# A minibinder against Priestia ComK

The starting design was a helical minibinder of 91 residues, modelled against the competence protein ComK from Priestia. The structures and outcomes described here are a structural model's predictions, plausible but never checked by experiment.

Target sequence: MTNDEKYQIGLTTKALIPVNDPVHRTKVLDEAGEYMLSKTCKQLLEEACIRELSTFKGSIAAVRKMFPYKQLTPLVINRSQAIIAFPTSSPNDYGCAWIFASHVHTSHTLATVDPTSMLIHFKDGTFIPVKLSYYSLEKSWPERLLFVITV

Starting binder sequence: SKREQLIELANEYLDEQERRIGNIPSDKRKLRALRRKAIKALRESPDPVRAFAKMLIDQVRLALQSPTLPSPDSDDFFAAWERADEIAAEQ

Predicted structure:
Amino acid sequence: MTNDEKYQIGLTTKALIPVNDPVHRTKVLDEAGEYMLSKTCKQLLEEACIRELSTFKGSIAAVRKMFPYKQLTPLVINRSQAIIAFPTSSPNDYGCAWIFASHVHTSHTLATVDPTSMLIHFKDGTFIPVKLSYYSLEKSWPERLLFVITV
Amino acid sequence: SKREQLIELANEYLDEQERRIGNIPSDKRKLRALRRKAIKALRESPDPVRAFAKMLIDQVRLALQSPTLPSPDSDDFFAAWERADEIAAEQ
């Protein structure tokens, strides 16, 4: 695991997973490997926004004004590089994970196991199960990931 | 029986996952707790194939929450799932 001060969200970031651990708050899935960080998902995302001269709240607000998102709004960190993170639930929820759209190959429901779960397959062959809010499932989560890259 | 075969498969899979971990007591406790819950579900569920698939998913979730538990190998994960489906289809 790399030092918290050294990891930055970038082109190779695949996902941010909140963890309930006394020391660590986020597991980062990256093309280079997995990292356990003491910063929260929101802290990492805010730092990434600041590097792009924006804020988490400002970026969310901008997306909501440009696109028909009312809930579960994706965070556009860098539009030209397609560094765009989709939340699996409300950003204020304890279990909200963030999936970076450009790394997703496909996804499919795990409804036979858990009606709120999806399996996310990344382009590099790795996979994770995620728990989605009911709203995310209703909105055909995987198809919505492509919406932002066309603008 | 199908149920007994699935219980045996679950124990084989979880034994392999335990072999992959280091000597970290909290990780061992978490995997053993997962095993107890999974085996109970396999014995009691009206749908033991579904209970097996849930065990596979729960193990990945446990690994994602841990700083030290390794993520499961994709080939092993899907091979176990496919084997469980084959057992369910036997008649």

The binder lay against the target's strands and neighbouring loops using helix 3, helix 4 and the loop between them. Along helix 3, R50 and K54 met the target loop around T112 and V113, while I57, V60 and L64 covered target L110 and the stretch from F127 to P129. Binder R61 paired with target D114, and Q65 reached the target backbone at P18 and N20. The binder's backbone at A63, L64 and S66 hydrogen-bonded to target K27. From helix 4, S74, F77 and F78 gathered around target F127, and W81 rested against target V113.

Each candidate was made from the best design so far and compared with it. Substitutions always refer to the binder.

## 1. Q65K

Q65K was predicted to bind far worse than the starting design. The glutamine had hydrogen-bonded to the backbone of target P18 and N20 and leaned against V19. With lysine, the model could not place the binder reliably. An amide can both donate and accept hydrogen bonds, whereas lysine only donates and adds a charge, so it may have matched this stretch of backbone poorly.

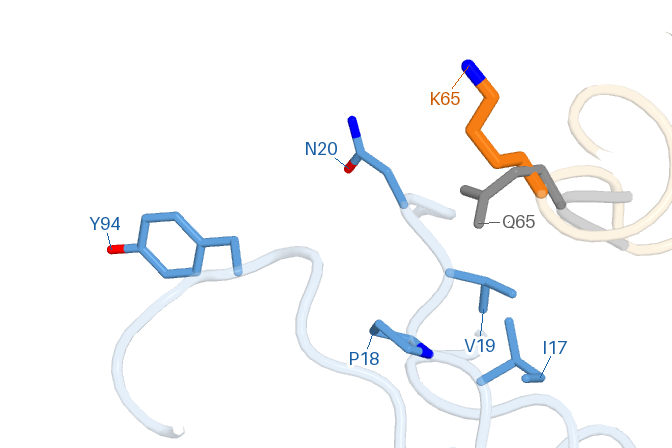
Q65K beside target P18, V19 and N20, with the old side chain in gray, the new one in orange and target residues in blue. In every panel, a dashed line is a polar contact in that particular model; the discussion ignores those that don't recur across predictions.

## 2. F78L

The F78L candidate came out far behind in the prediction. On helix 4, the phenylalanine had lain against target L119, H121 and F127, and the leucine version had no dependable bound position. Leucine is also hydrophobic, but smaller and without a flat face, which suggests that this patch needed the breadth of the ring.

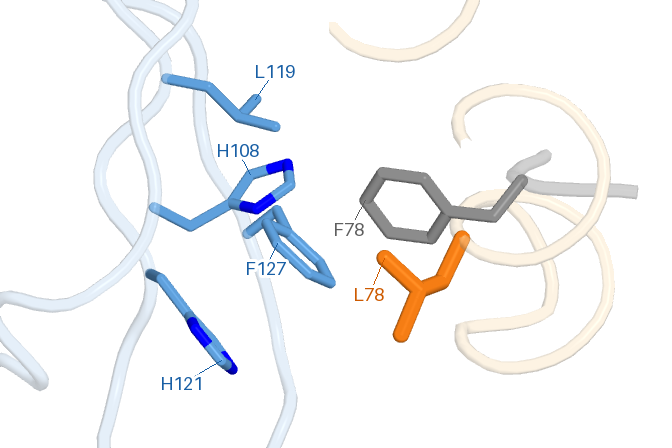
F78L with target H108, L119, H121 and F127.

## 3. R50N

R50N was predicted to bind better, and it became the best design so far. The arginine had hydrogen-bonded to the backbone of target T112 while lying along T112 and V113. Asparagine kept the hydrogen bond and gave up the packing, and farther along helix 3, L64 gained contact with target L29. A short amide may make the same bond with less flexibility to lose, though the contacts alone do not establish why it helped.

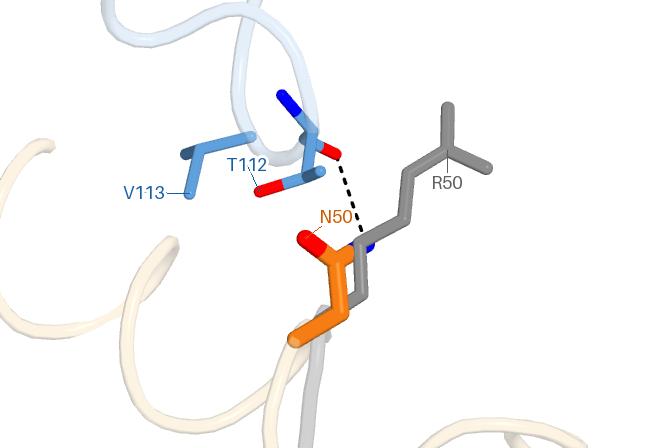
R50N next to target T112 and V113.

## 4. R61E

The prediction marked R61E as severely damaging. The arginine had formed a salt bridge with target D114 and a hydrogen bond with S117, and no trustworthy complex emerged once it was replaced. Glutamate would put a negative charge near D114, so repulsion is a plausible cause. The R50N design remained the best so far.

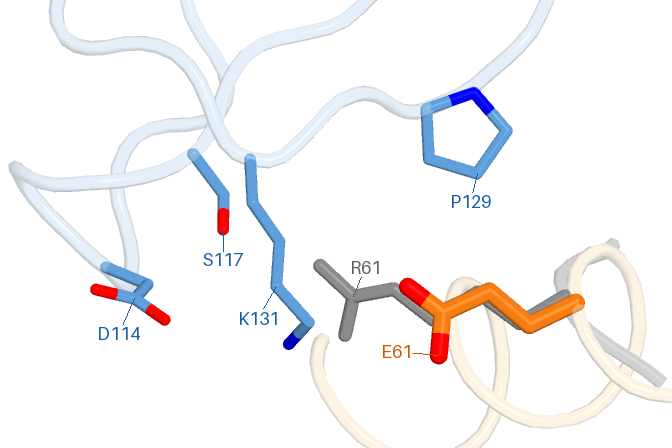
R61E among target D114, S117, P129 and K131.

## 5. K54E and F78H

Together, K54E and F78H were predicted to bind much worse. K54 had touched target V113, F78 had covered the patch around target F127, and the candidate's placement was too uncertain to give new contacts. Histidine is aromatic but smaller and more polar than phenylalanine, and may have covered that patch poorly. The charge reversal at 54 could also have contributed.

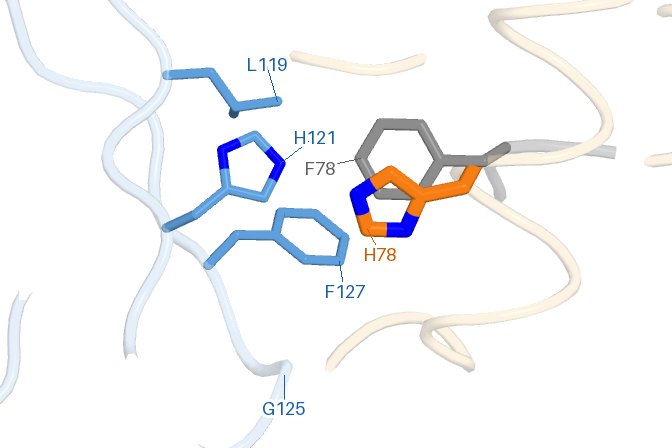
F78H with target L119, H121, G125 and F127.

## 6. A63S and F78V

The pairing of A63S with F78V fell far behind in the prediction, without a credible docking arrangement. A63 had bonded to target K27 through its backbone, which serine could in principle also do. Valine, however, has even less reach than leucine toward target L119, H121 and F127. That makes position 78 the likelier cause, although A63S was never tested alone.

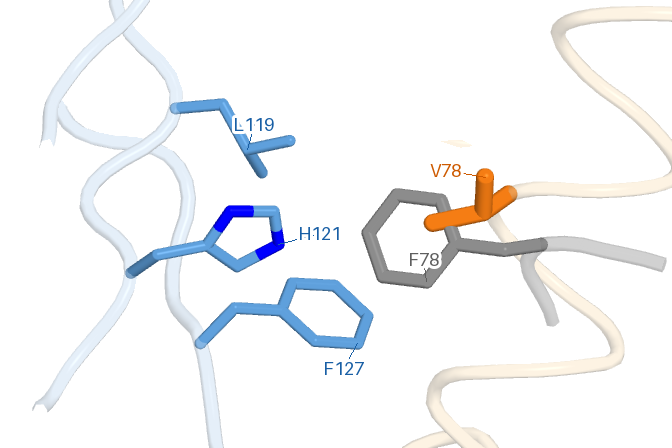
F78V facing target L119, H121 and F127.

## 7. N50Q, R61K and L64R

A candidate carrying N50Q, R61K and L64R was predicted to bind far worse, and its position on the target was unresolved. Glutamine lengthened the side chain that had bonded to the backbone of target T112. Lysine kept the charge that had paired with target D114, but with different hydrogen-bonding geometry. Arginine at 64 brought a charge where leucine had nestled against target L29 and I128, close to the positive K27. Any of these could have been responsible.

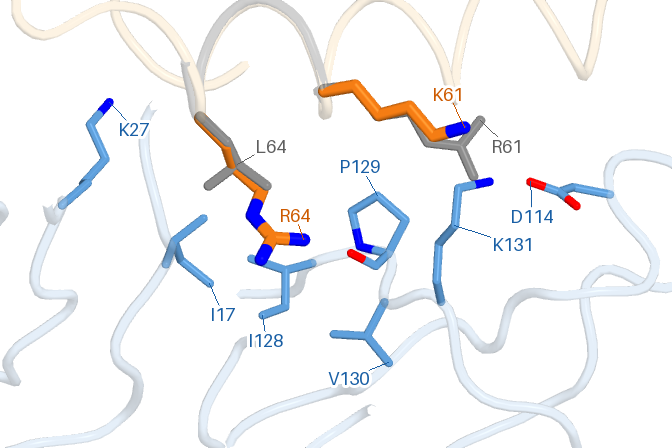
L64R and R61K near target K27, D114, I128 and K131, with the variant laid onto the earlier design's pose.

## 8. N50L and Q65E

Combining N50L with Q65E was strongly damaging in the prediction. Both original amides had hydrogen-bonded to target backbone, N50 at T112 and Q65 at P18 and N20. Leucine's side chain cannot hydrogen-bond, and charged glutamate cannot donate to a backbone carbonyl. Losing either attachment might explain why the model settled on no reliable complex.

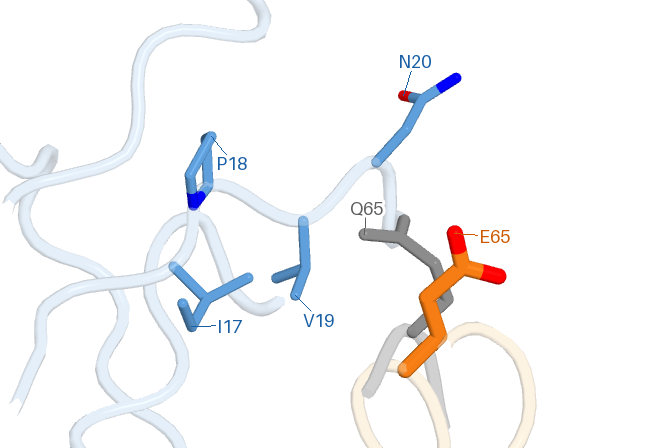
Q65E beside target I17, P18, V19 and N20.

## 9. A53M, L64Q and Q65W

With A53M, L64Q and Q65W, the binder came out far behind in the prediction and could not be positioned with any certainty. A53 had only grazed target V113, and methionine added bulk there. Glutamine at 64 offered a polar group to the hydrophobic target L29 and I128, while tryptophan replaced the amide that had bonded to the target backbone at P18 and N20. Crowding and mismatched polarity are both possible explanations.

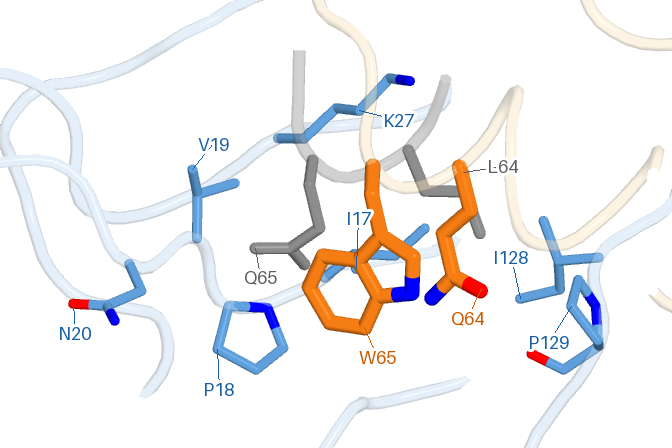
L64Q and Q65W with target P18, V19, N20, K27 and I128.

## 10. S71R and D75A

S71R and D75A together were predicted to be advantageous, and both were carried forward alongside R50N. In the binder's loop, S71 had made a hydrogen bond to target E34. Arginine formed a salt bridge with that residue, lay against target L29 and hydrogen-bonded to the backbone of target F127. Elsewhere, K54 lost touch with target V113.

Position 75 had no lasting target contact before or after. The arginine's long stem and charged tip are therefore the more visible explanation, but removing the aspartate may also have mattered.

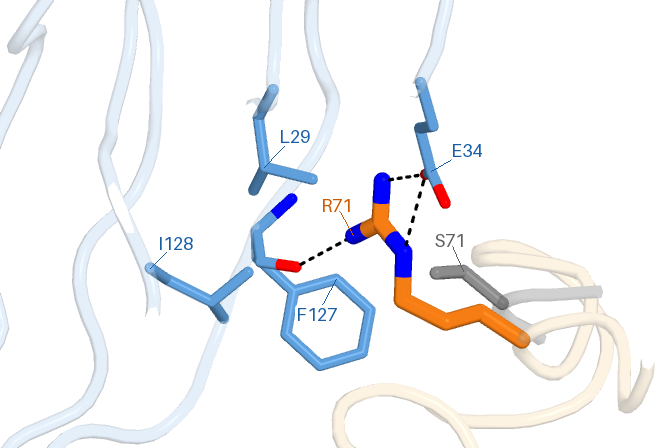
S71R with target L29, E34, F127 and I128.

## 11. N50F and A53G

The candidate with N50F and A53G was predicted to bind much worse than the new best design so far. N50 had been hydrogen-bonding to the backbone of target T112 and V113, whereas phenylalanine simply rested against those residues. Glycine left only a faint contact with V113, where alanine had sat snugly. The added ring apparently did not compensate for the lost hydrogen bonding, the lost methyl group or glycine's tendency to loosen a helix.

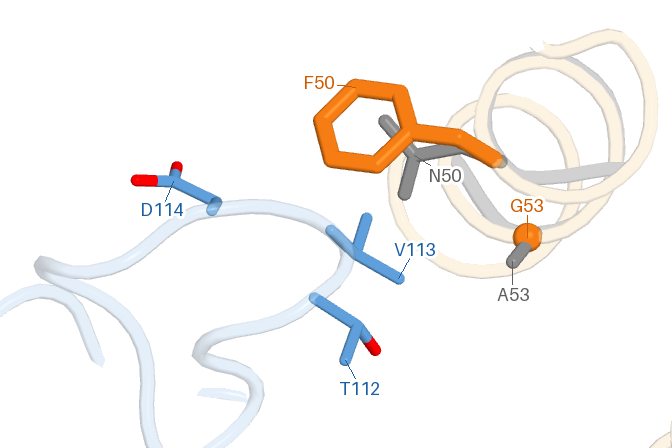
N50F and A53G beside target T112, V113 and D114.

## 12. I57L, V60A and R61F

The combination of I57L, V60A and R61F came out ahead in the prediction and became the best design so far. Phenylalanine at 61 gave up the salt bridge to target D114 and the hydrogen bond to S117, and instead spread across target S117, P129, V130 and K131. Leucine at 57 kept target L110 and shifted from P129 to D114. Alanine at 60 retained target P129 but no longer reached F127.

Elsewhere, K54 regained target V113, and L64 picked up target P129 and a backbone hydrogen bond to K27. Q65 lost its contacts with target V19 and N20. The salt bridge at 61 was evidently dispensable in this setting, perhaps because a ring covered the strand surface well, though no single substitution can be credited.

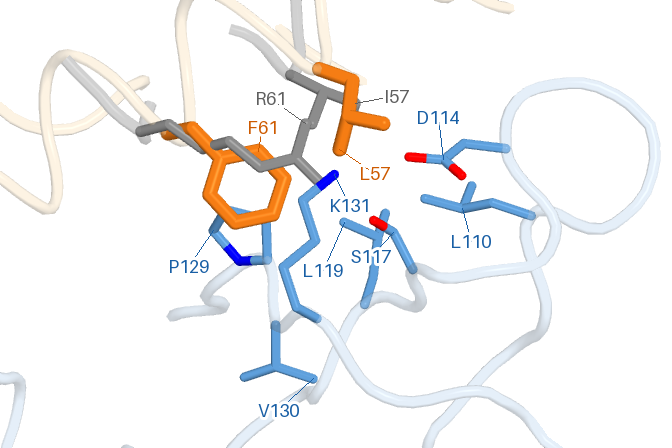
R61F and I57L with target L110, D114, S117, P129, V130 and K131.

## 13. L57R and F61M

Introducing L57R and F61M left the binder far behind in the prediction, with no convincing bound arrangement. L57 had contacted target L110 and D114, and F61 had covered S117 and the strand from P129 to K131. Arginine might have paired with D114, but it also brought charge to a partly hydrophobic site. Flexible methionine may have been a poor replacement for the flat ring.

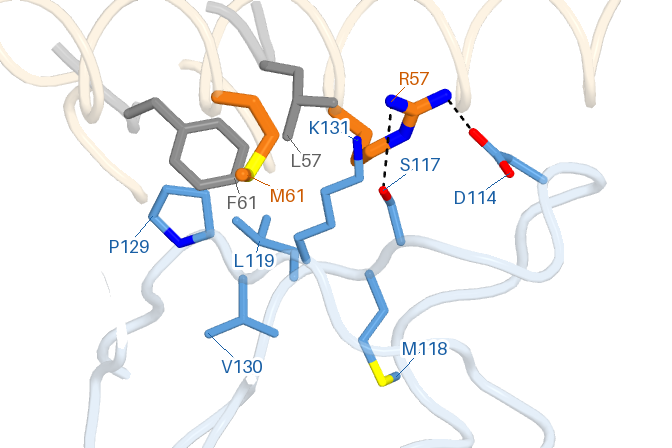
L57R and F61M near target D114, S117, L119, P129 and K131.

## 14. A60K, L64K and F78V

A60K, L64K and F78V were jointly predicted to be highly damaging, and the model gave no firm placement. A60 had sat against target P129, and L64 against I17, I128 and P129, so both lysines would bring charge to a nonpolar surface. Valine again removed the ring facing target L119, H121 and F127. Each change could plausibly have disrupted the hydrophobic centre of the interface.

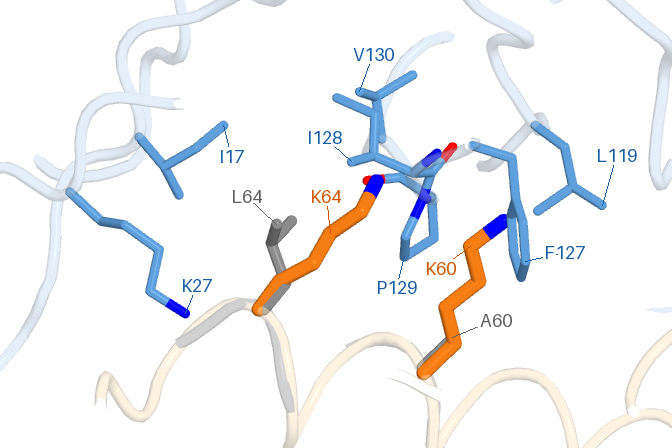
L64K and A60K near target I17, K27, I128 and P129, with the variant laid onto the earlier design's pose.

## 15. F78Y

F78Y was predicted to be tolerated, coming out about level with the best design so far, and it was not carried forward. Tyrosine stayed against target L119 and H121 and added a hydrogen bond to H121, but lost the contact with F127. Binder F77 gained target L119, and Q65 regained V19. These gains and losses may have cancelled. Set beside the leucine, histidine and valine candidates, the result suggests that a six-membered aromatic ring suited this position.

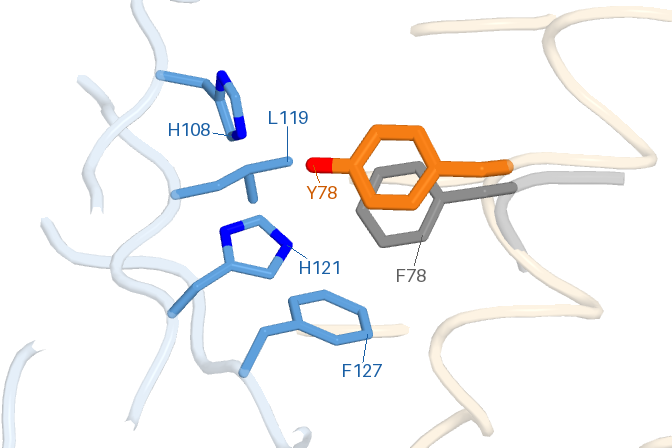
F78Y with target H108, L119, H121 and F127.

## 16. A60Y and R71N

The A60Y and R71N candidate was predicted to bind far worse. Tyrosine still touched target P129, as alanine had. Asparagine gave up the arginine's interactions with target L29, E34 and the F127 backbone, along with its closeness to the like-charged K14, and met target D21 and M36 instead. Binder L57 moved from target D114 to V113, L64 lost P129, and P72 lost F127. The binder appears to have shifted, whether from added bulk at 60, the loss of the arginine or both.

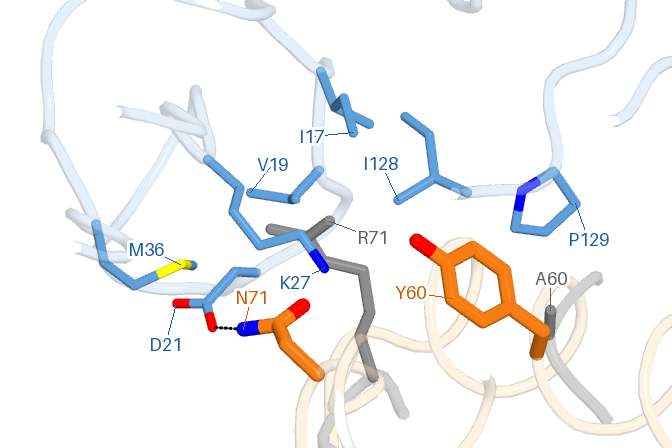
R71N and A60Y with target D21, K27, M36 and P129, with the old binder laid onto the new pose.

## The final design

The best design overall was candidate 12, which carried R50N, I57L, V60A, R61F, S71R and D75A. It was predicted to bind far better than the starting design, and its interface was modelled with confidence.

Final binder sequence: SKREQLIELANEYLDEQERRIGNIPSDKRKLRALRRKAIKALRESPDPVNAFAKMLLDQAFLALQSPTLPRPDSADFFAAWERADEIAAEQ

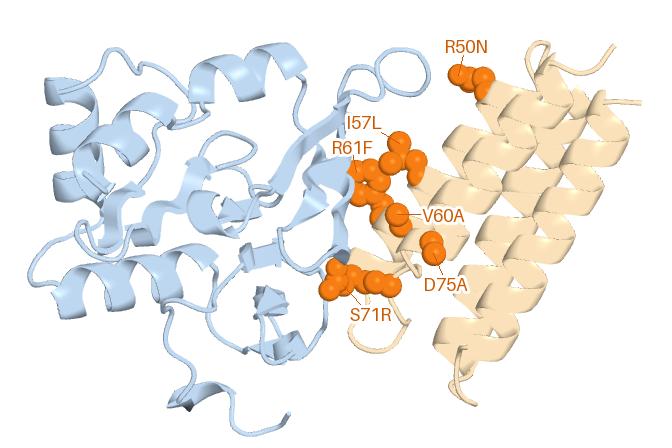
The whole final complex, with the target in pale blue, the binder in pale orange and side chains that differ from the start as orange spheres.

## What the predictions favored for this target

The predictions favored a hydrophobic centre over the target strand from F127 to K131 and its neighbours. Binder position 78 needed phenylalanine or tyrosine against target L119 and H121, with F77 alongside on target F127. On helix 3, the preferred combination was leucine at 57, alanine at 60, phenylalanine at 61 and leucine at 64.

Around that centre, the predictions favored polar groups that reached the target's backbone: asparagine at 50 for T112, and arginine at 71 for F127, with a salt bridge to E34 as well. The binder's own backbone at 63, 64 and 66 held target K27. Glutamine was the safest choice at 65, although every replacement was tried before its contacts loosened in candidate 12.

The clearest things to avoid, each predicted to be damaging alone, were leucine at 78, glutamate at 61 and lysine at 65. Charged residues at 57, 60 or 64, hydrophobic residues at 50, and tyrosine at 60 also appeared in candidates predicted to bind far worse, but only alongside other substitutions, so those warnings are less certain.